A binder for this site on tRNA(adenine(34)) deaminase has to cover a largely helical surface where small nonpolar residues lie among long, positively charged arginines. The chemical problem is to bury the former without stranding the latter away from water or a polar partner. All structures and outcomes described here were computed, by predicting each complex and evaluating its interface, and none was measured.

Target sequence: MITPEDEALLRRAVGLAARAVAQGDAPYGSLLAGPGGEVLAEAHNTVRRDNDISAHPELKLARWAARELDEATAARTTMYTSCQPCGMCAGGIVRSGLGRVVYALSTEQLVELNPASGAWPDVVQDGPALLSEARVPIEDYYRS

Starting binder, an 84-residue miniprotein: SRLMVLARTLQAALEAGDLELAIDLGVMVYEDEGDDVMPPIKATPEEGIAAYEAIAEFFEDEEDKAFFLEVIEELKEKVAEANQ

In silico complex, binder last:
Amino acid sequence: MITPEDEALLRRAVGLAARAVAQGDAPYGSLLAGPGGEVLAEAHNTVRRDNDISAHPELKLARWAARELDEATAARTTMYTSCQPCGMCAGGIVRSGLGRVVYALSTEQLVELNPASGAWPDVVQDGPALLSEARVPIEDYYRS
Amino acid sequence: SRLMVLARTLQAALEAGDLELAIDLGVMVYEDEGDDVMPPIKATPEEGIAAYEAIAEFFEDEEDKAFFLEVIEELKEKVAEANQ
């Protein structure tokens, strides 16, 4: 359920998207807030600025949270983002321990405005192979 | 134009009654800090208005600039109402 307090923080994330555009990057912005609504960190898209295909605000903030917040704090922290995280960012968010994600535009709404945003092409993946060799470091590492 | 995104975002914030964001947004856009992840940017009303007025000087299209200046005046009115 989206509260008025959530909407205000989403609006701020949209402001960060506007910042990205003003600086020559794609229009995506995100922030992290504690349970009382205190903003802890903000980010926007810097893919072009940084020449870094992974420089999405959601992923930058998820990585920041993993490094800077203890587990209990991360669990009480909410990400507010202008657009629903893509698959790359969603994976990072899961690993970050962040407790909640709130987004303004869904992926469906975004694709309606920019169809290219829905592209998620397959990559050819061949395997398995070399089980006898590949299993050794796995077994050795996890053997207690 | 990229600056018209700012103008429309400011207008939307004012329509929503979000004066706090409307004040901060100009400084959020005007400051060109290169940090990967930033602490939250907060502005006084004076700082926010000054940032928007500085940004207005970068508008090349006179109709766009006029629209932006009108939205800035609306912000000033809302700030004045909040101060009584």
């Amino acid at each position: 359920m989206i509260t008025p307090e959530d909407e205000a923080l989403l609006r701020r994330a949209v402001g960060l998207a506007a910042r990205a555009v003003a600086q020559g990057d794609a229009p995506y912005g995100s922030l992290l807030a504690g349970p009382g609504g205190e903003v802890l960190a903000e980010a926007h898209n810097t893919v072009r600025r940084d020449n870094d295909i992974s420089a999405h605000p959601e992923l930058k903030l998820a990585r920041w949270a993993a490094r800077e917040l203890d587990e209990a704090t991360a669990a009480r922290t909410t990400m507010y983002t202008s657009c629903q995280p893509c698959g790359m960012c969603a994976g990072g968010i899961v690993r970050s321990g962040l407790g909640r994600v709130v987004y303004a535009l869904s992926t469906e709404q975004l694709v309606e405005l920019n169809p290219a945003s829905g592209a998620w092409p397959d990559v050819v993946q061949d395997g398995p192979a070399l089980l006898s060799e590949a299993r050794v470091p796995i077994e050795d590492y996890y053997r207690s | 134009s990229r600056l018209m995104v700012l103008a429309r975002t400011l207008q939307a914030a004012l329509e929503a009654g979000d004066l706090e964001l409307a004040i901060d947004l100009g400084v959020m856009v005007y400051e060109d800090e290169g940090d990967d992840v930033m602490p939250p940017i907060k502005a006084t009303p004076e700082e926010g208005i000054a940032a928007y007025e500085a940004i207005a000087e970068f508008f090349e299209d006179e109709e766009d600039k006029a629209f932006f200046l009108e939205v800035i005046e609306e912000l000033k009115e809302k700030v004045a109402e909040a101060n009584q």

In the starting model, the binder's first two helices lay against the target helix that carries R11, R12, G15 and R19. The following binder loop reached across to target E42, R49 and K60. Every mutation below was in the binder, and each variant was built on and compared with the current lead, initially the starting design.

## Variant 1: L25Q

L25Q ranked far worse than the starting design. Binder L25, in the second helix, had rested on target G15, and with glutamine the complex could not be modelled reliably. Glycine leaves a bare patch of helix that leucine can cover, whereas a polar amide there would probably lack hydrogen-bond partners.

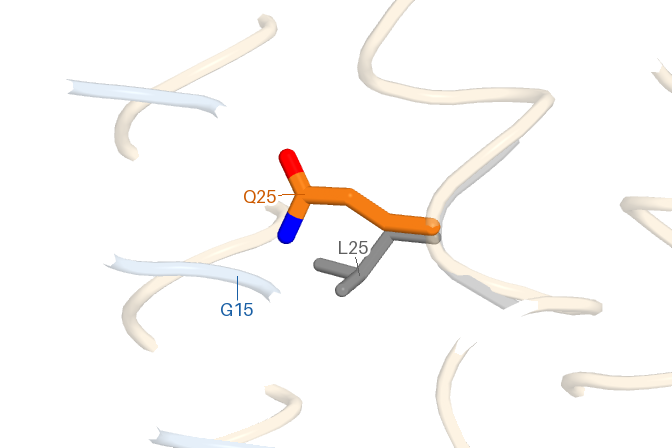
L25Q beside target G15, with the old side chain gray, the new one orange and target residues blue. Dashes in these pictures mark polar contacts in a single prediction; the text counts only contacts that most of the models share.

## Variant 2: V5P/V29I

The pair V5P/V29I ranked worse. Binder P5 still touched target A18 and V21, and I29 still lay against target R19. Elsewhere, binder L3 reached target A22, but binder T9, M28 and G34 lost contacts with target A18, G15 and R49, respectively. Proline may have distorted the first helix, though neither mutation was tested alone.

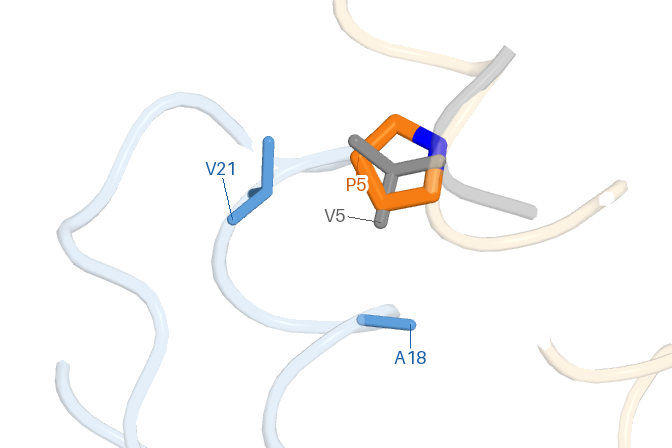
V5P with target A18 and V21.

## Variant 3: A16M/L21P

Combining A16M with L21P gave a far worse ranking. Binder A16 had touched target R11, and L21 had lain against target R11 and R12, but the variant had no dependable placement. Proline lacks both leucine's reach and a backbone NH for the helix, making it the likelier cause, although the methionine may have contributed.

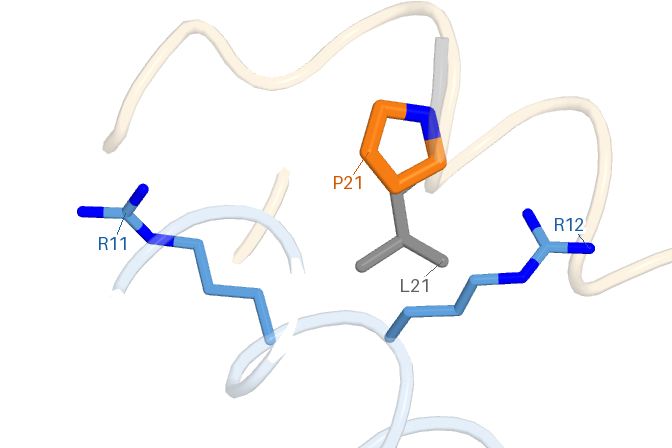
L21P near target R11 and R12.

## Variant 4: L25Y/E33D

L25Y/E33D ranked worse than the current lead. Binder Y25 stayed on target G15. In the loop, E33 had only grazed target R19 and R49, whereas D33 formed salt bridges with both and a backbone hydrogen bond to R49. However, binder M28 left target G15, and binder G34 lost its bond to target R49. The bulky ring may have crowded the glycine patch, but its effect could not be separated from that of the aspartate.

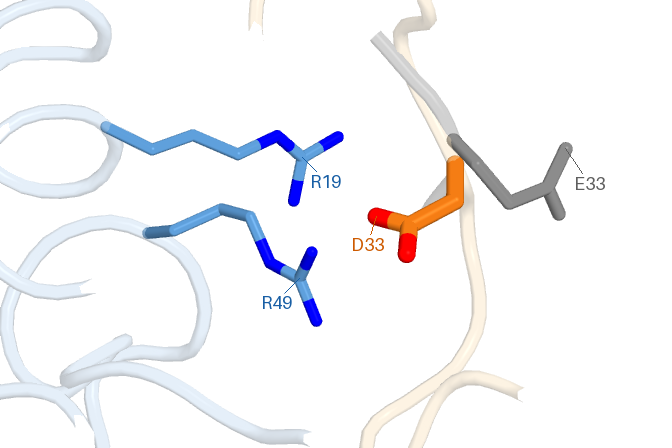
E33D with target R19 and R49.

## Variant 5: L21Y/E31Q

With L21Y/E31Q, the design ranked far worse. Binder L21 had packed against target R11 and R12, and loop residue E31 had made a backbone hydrogen bond to target R19. The new model was too uncertain to show what became of either. Since glutamine keeps the same backbone, the tyrosine seemed the more probable culprit.

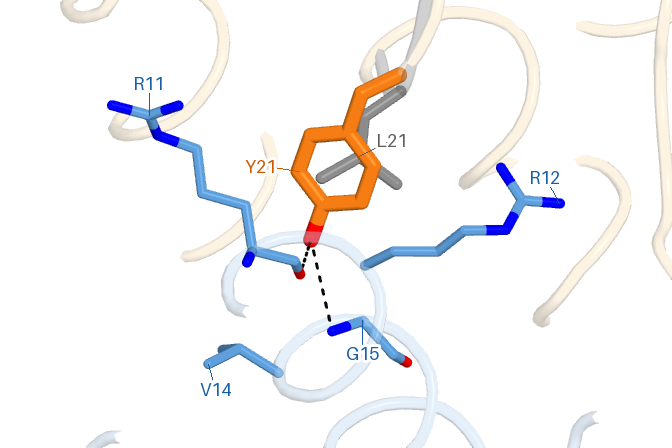
L21Y among target R11, R12, V14 and G15.

## Variant 6: L21F

L21F on its own ranked far worse, again without a trustworthy complex. Phenylalanine is nonpolar like leucine, so hydrophobicity alone was not enough. Together with the proline and tyrosine variants, this suggested that the space by the hydrocarbon stems of target R11 and R12 suited leucine's flexible, branched shape.

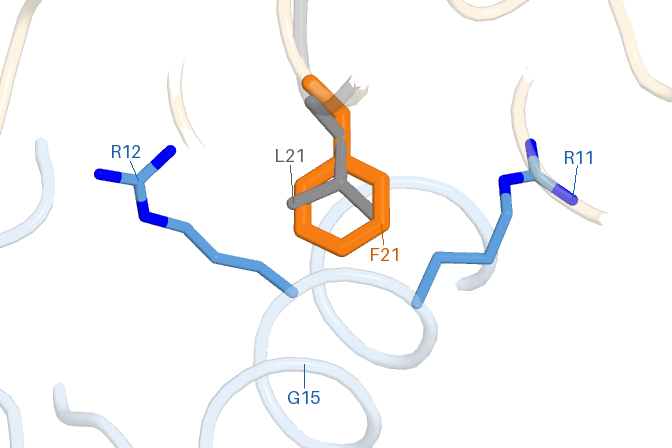
L21F next to target R11, R12 and G15.

## Variant 7: D18V

D18V also ranked far worse. Binder D18, in the turn between the first two helices, had touched target R11 and formed a salt bridge with it. Valine cannot pair with that charge, which may explain why no clear binding arrangement emerged.

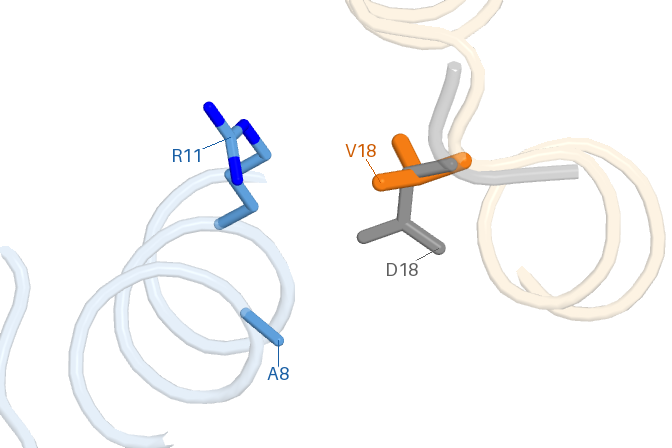
D18V near target A8 and R11.

## Variant 8: E31A

E31A left the ranking about the same and was not kept. Binder A31 made the same backbone hydrogen bond to target R19 as E31, so the glutamate side chain appeared dispensable. This strengthened the suspicion that L21Y had been the problem in variant 5.

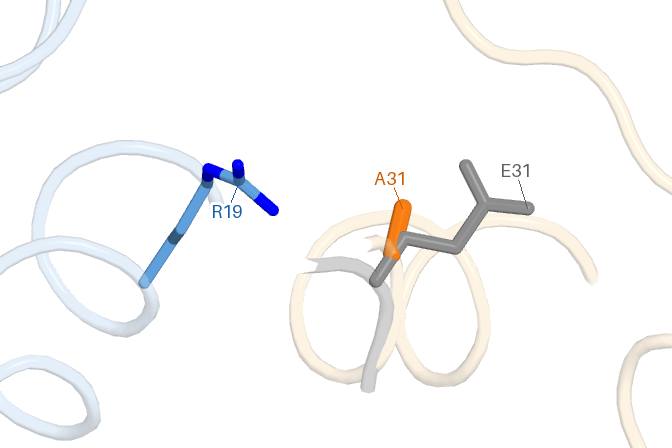
E31A beside target R19.

## Variant 9: M28Y/M38S

The M28Y/M38S variant ranked far worse. Binder M28 had stretched over target R12, G15 and L16, with a backbone hydrogen bond to R19. Binder M38 had lain against target R19 and E42, bonding to E42 backbone to backbone. The variant could not be positioned with confidence. A rigid ring might fit the first site poorly and serine might underfill the second, and either could account for the result.

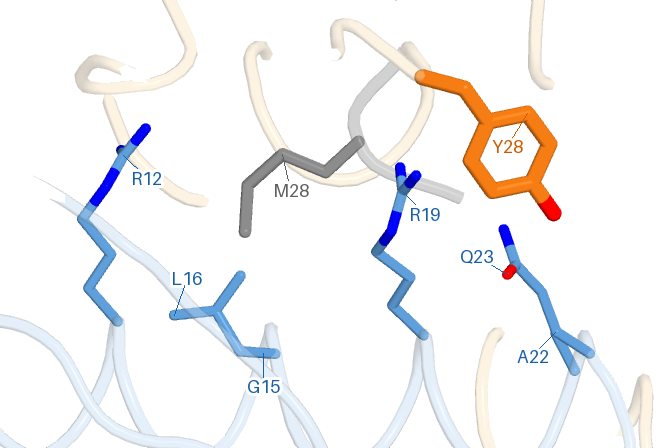
M28Y laid onto the earlier design's pose, with target R12, G15, L16, R19, A22 and Q23.

## Variant 10: E31L/D36V

E31L/D36V ranked worse, and its docking was uncertain. Binder E31 had made its backbone bond to target R19. Loop residue D36 had touched target K60 and made a backbone hydrogen bond to it, while sitting near the like charge of target D50. Valine would remove that repulsion, but the pair also put nonpolar groups in charged surroundings, which may have cost more.

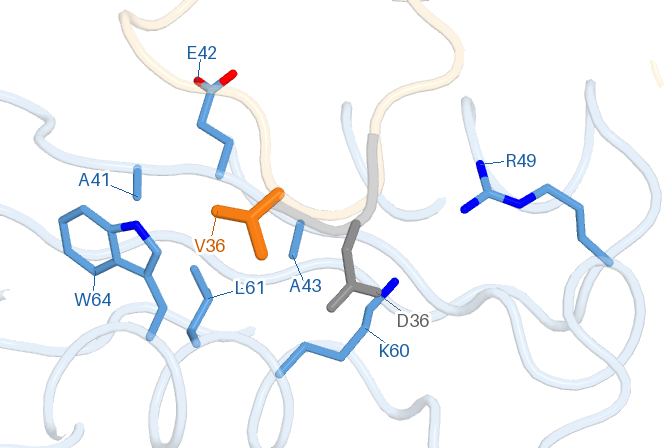
D36V with target A41, E42, A43, R49, K60, L61 and W64.

## Variant 11: T9S/D18Y

T9S/D18Y ranked far below the current lead and gave no reliable complex. Serine lacks the methyl group of binder T9, which had packed against target A18, and tyrosine cannot replace the salt bridge from binder D18 to target R11. The outcome resembled D18V and said little about T9S itself.

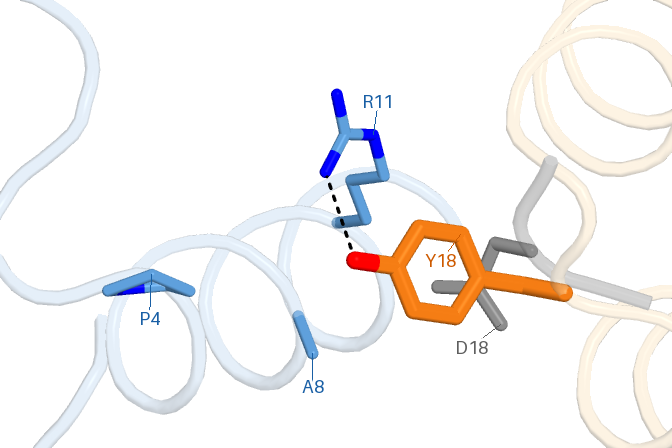
D18Y near target P4, A8 and R11.

## Variant 12: R2M/L25R

R2M/L25R ranked far worse. Binder R2 had rested on target V21 and G24, and L25 on target G15, but the new contacts could not be established. Arginine at position 25 would bring positive charge onto an arginine-rich helix. Although R2M was not isolated, all the replacements for L25 were more polar than leucine, consistent with a need for nonpolar cover there.

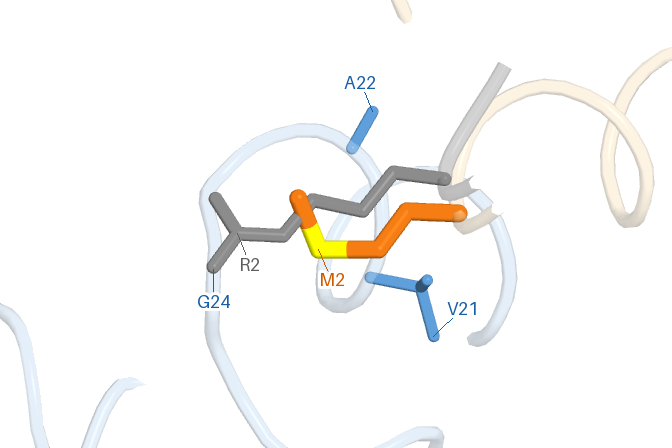
R2M with target V21, A22 and G24.

## Variant 13: D18Q

The single mutation D18Q ranked far worse. Glutamine can hydrogen-bond to arginine, yet the model found no convincing placement. Valine, tyrosine and glutamine all lacked the negative charge that binder D18 offered target R11, pointing to the salt bridge as important. Aspartate may also have helped shape the turn.

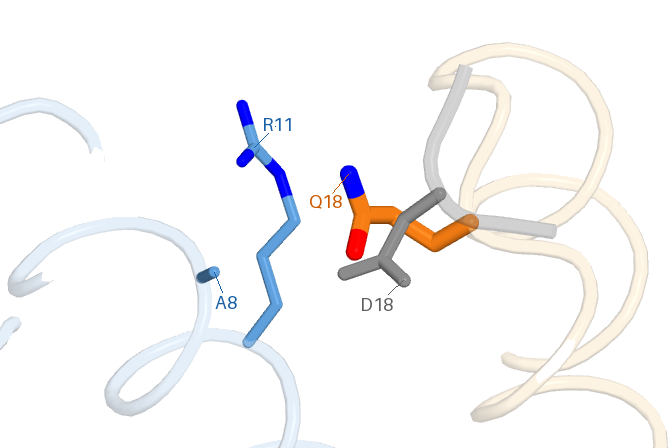
D18Q beside target A8 and R11.

## Variant 14: E33N/D36E

E33N/D36E ranked better and became the current lead. Binder N33 made a backbone hydrogen bond to target R49, which E33 had hardly reached. Binder E36 kept its contacts with target K60, no longer sat close to target D50, and formed salt bridges with target R63 and R67. Binder D35, V37 and M38 also gained contacts with target R49, A41 and H44, respectively, while binder M28 left target G15.

Glutamate's extra methylene plausibly carried the charge from an acidic neighbor to basic ones, but the gain belonged to the pair.

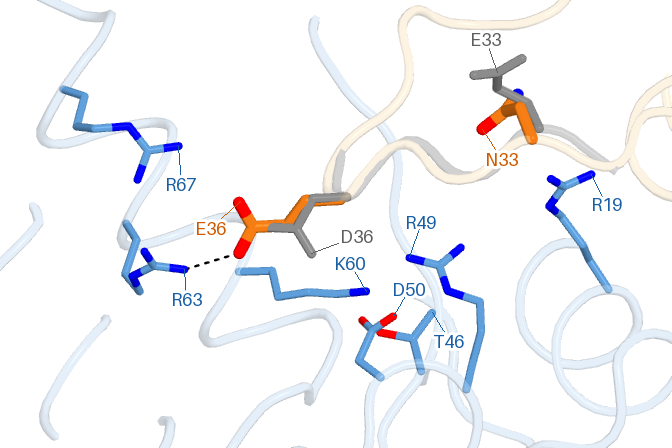
D36E and E33N with target R19, T46, R49, D50, K60, R63 and R67.

## Variant 15: D24E

Added to the new lead, D24E ranked worse. Both acids at this position in the binder's second helix formed a salt bridge with target R12. Farther away, binder N33 lost its bond to target R49 and binder M38 reached target A43. These contacts did not clearly explain the decline.

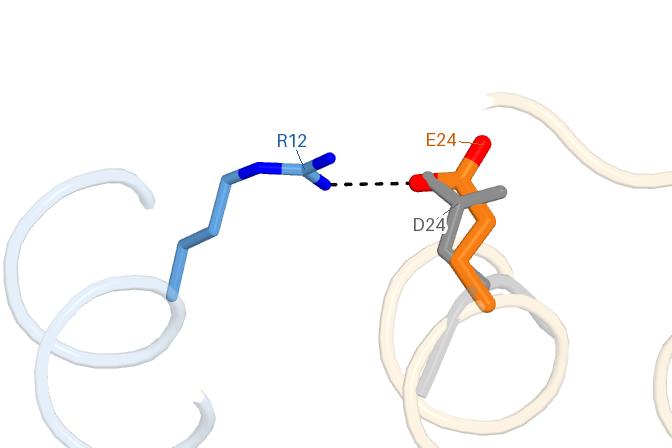
D24E with target R12.

## Variant 16: A12M/P40A

A12M/P40A ranked better, and both mutations were carried forward. In the binder's first helix, A12 had made no lasting contact, whereas M12 reached target R11 and V14. In the loop, A40 touched target V39 as P40 had, and binder E36 lost its backbone bond to target K60. The longer methionine probably covered additional nonpolar surface, though a more flexible loop could also have helped.

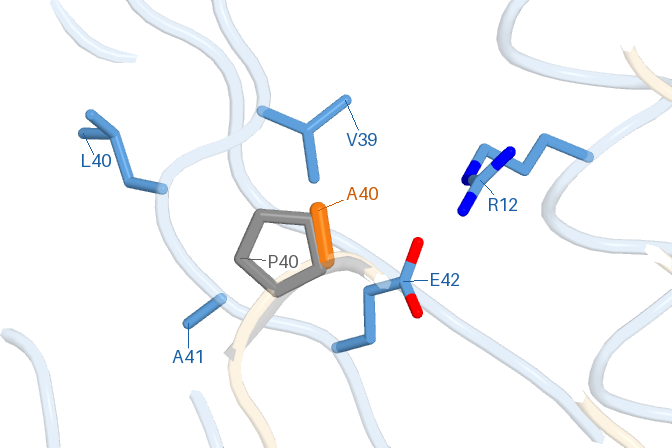
P40A with target R12, V39, L40, A41 and E42.

## Variant 17: G34E

G34E improved the ranking again and joined the current lead. Binder E34 kept glycine's backbone hydrogen bond to target R49. Binder N33 gained a backbone bond to target R19, and binder M38 left target H44. No new salt bridge appeared, so the benefit may have come from a less flexible loop or from general attraction to a basic surface.

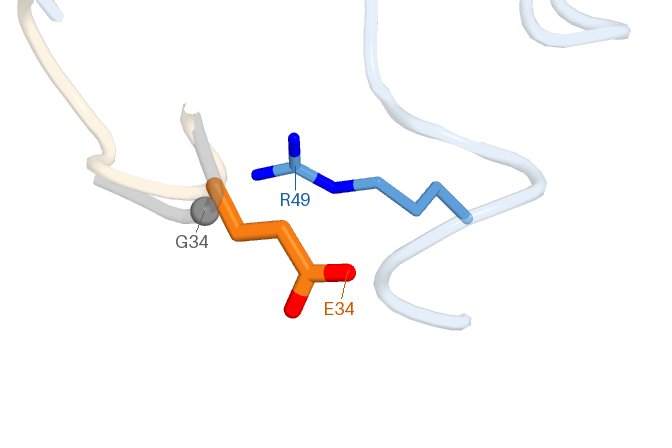
G34E beside target R49.

## Variant 18: A16Q

A16Q ranked about level with the current lead, which stayed in place. Binder Q16 touched target R11 as alanine had, while binder M12 lost contact with target V14. The end of the first helix apparently had room for a longer side chain but gained nothing from this one.

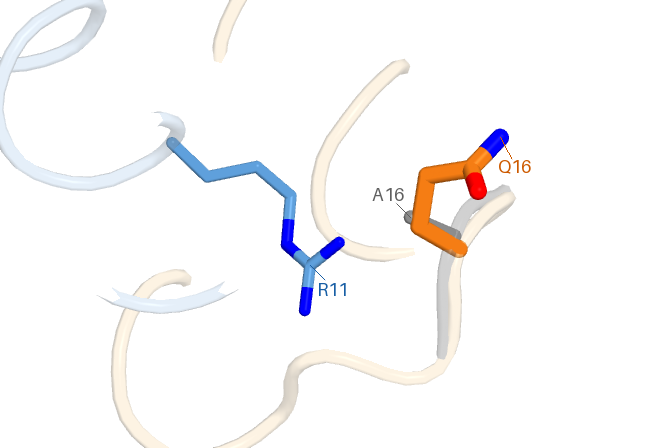
A16Q next to target R11.

## Variant 19: V5F/V29Q

V5F/V29Q ranked far worse. Binder F5 kept valine's contacts with target A18 and V21 and added target P27, while binder Q29 stayed against target R19. However, binder M12 left target V14, binder M28 left target G15, and the backbone bond of binder N33 switched from target R19 to R49. The ring may have shifted the helices, or glutamine may have suited the arginine stem poorly.

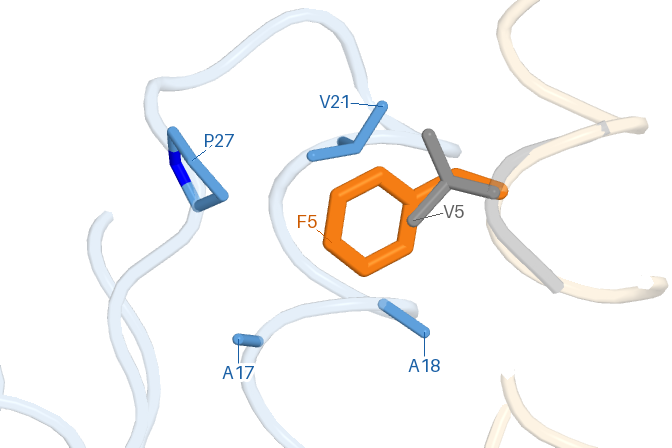
V5F among target A17, A18, V21 and P27.

## Final design

The best design was variant 17, carrying A12M/E33N/G34E/D36E/P40A. It ranked far better than the start, and its interface was predicted with confidence.

Final sequence: SRLMVLARTLQMALEAGDLELAIDLGVMVYEDNEDEVMPAIKATPEEGIAAYEAIAEFFEDEEDKAFFLEVIEELKEKVAEANQ

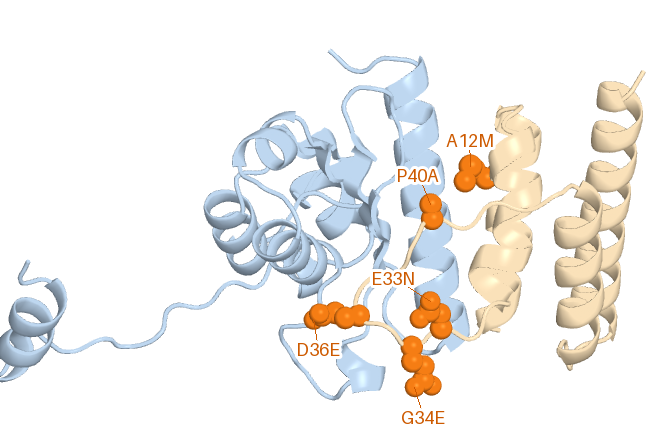
The final complex, with the target pale blue, the binder pale orange and the side chains that differ from the start as orange spheres.

## What the target asks of a binder

Along the target helix, the predictions favored aliphatic cover: binder L21 against target R11 and R12, and binder L25 over target G15. Binder V5, M12, M28 and V29 extended that surface, though their mutations were only tested in pairs. Aspartates were preferred at the edge, with binder D18 facing target R11 and binder D24 facing target R12.

In the loop, the models favored binder E34 near target R49 and, alongside N33, a glutamate at position 36 long enough to reach target R63 and R67. Binder V37 and M38 supplied nonpolar packing around target W64 and E42, respectively. Binder positions 16 and 31 tolerated some change.

The predictions argued against neutral residues at binder position 18, aromatics at 21, polar or charged groups at 25 and lengthening the acid at 24. Less directly, they also disfavored proline in the contacting helices and large rings at 5 or 28.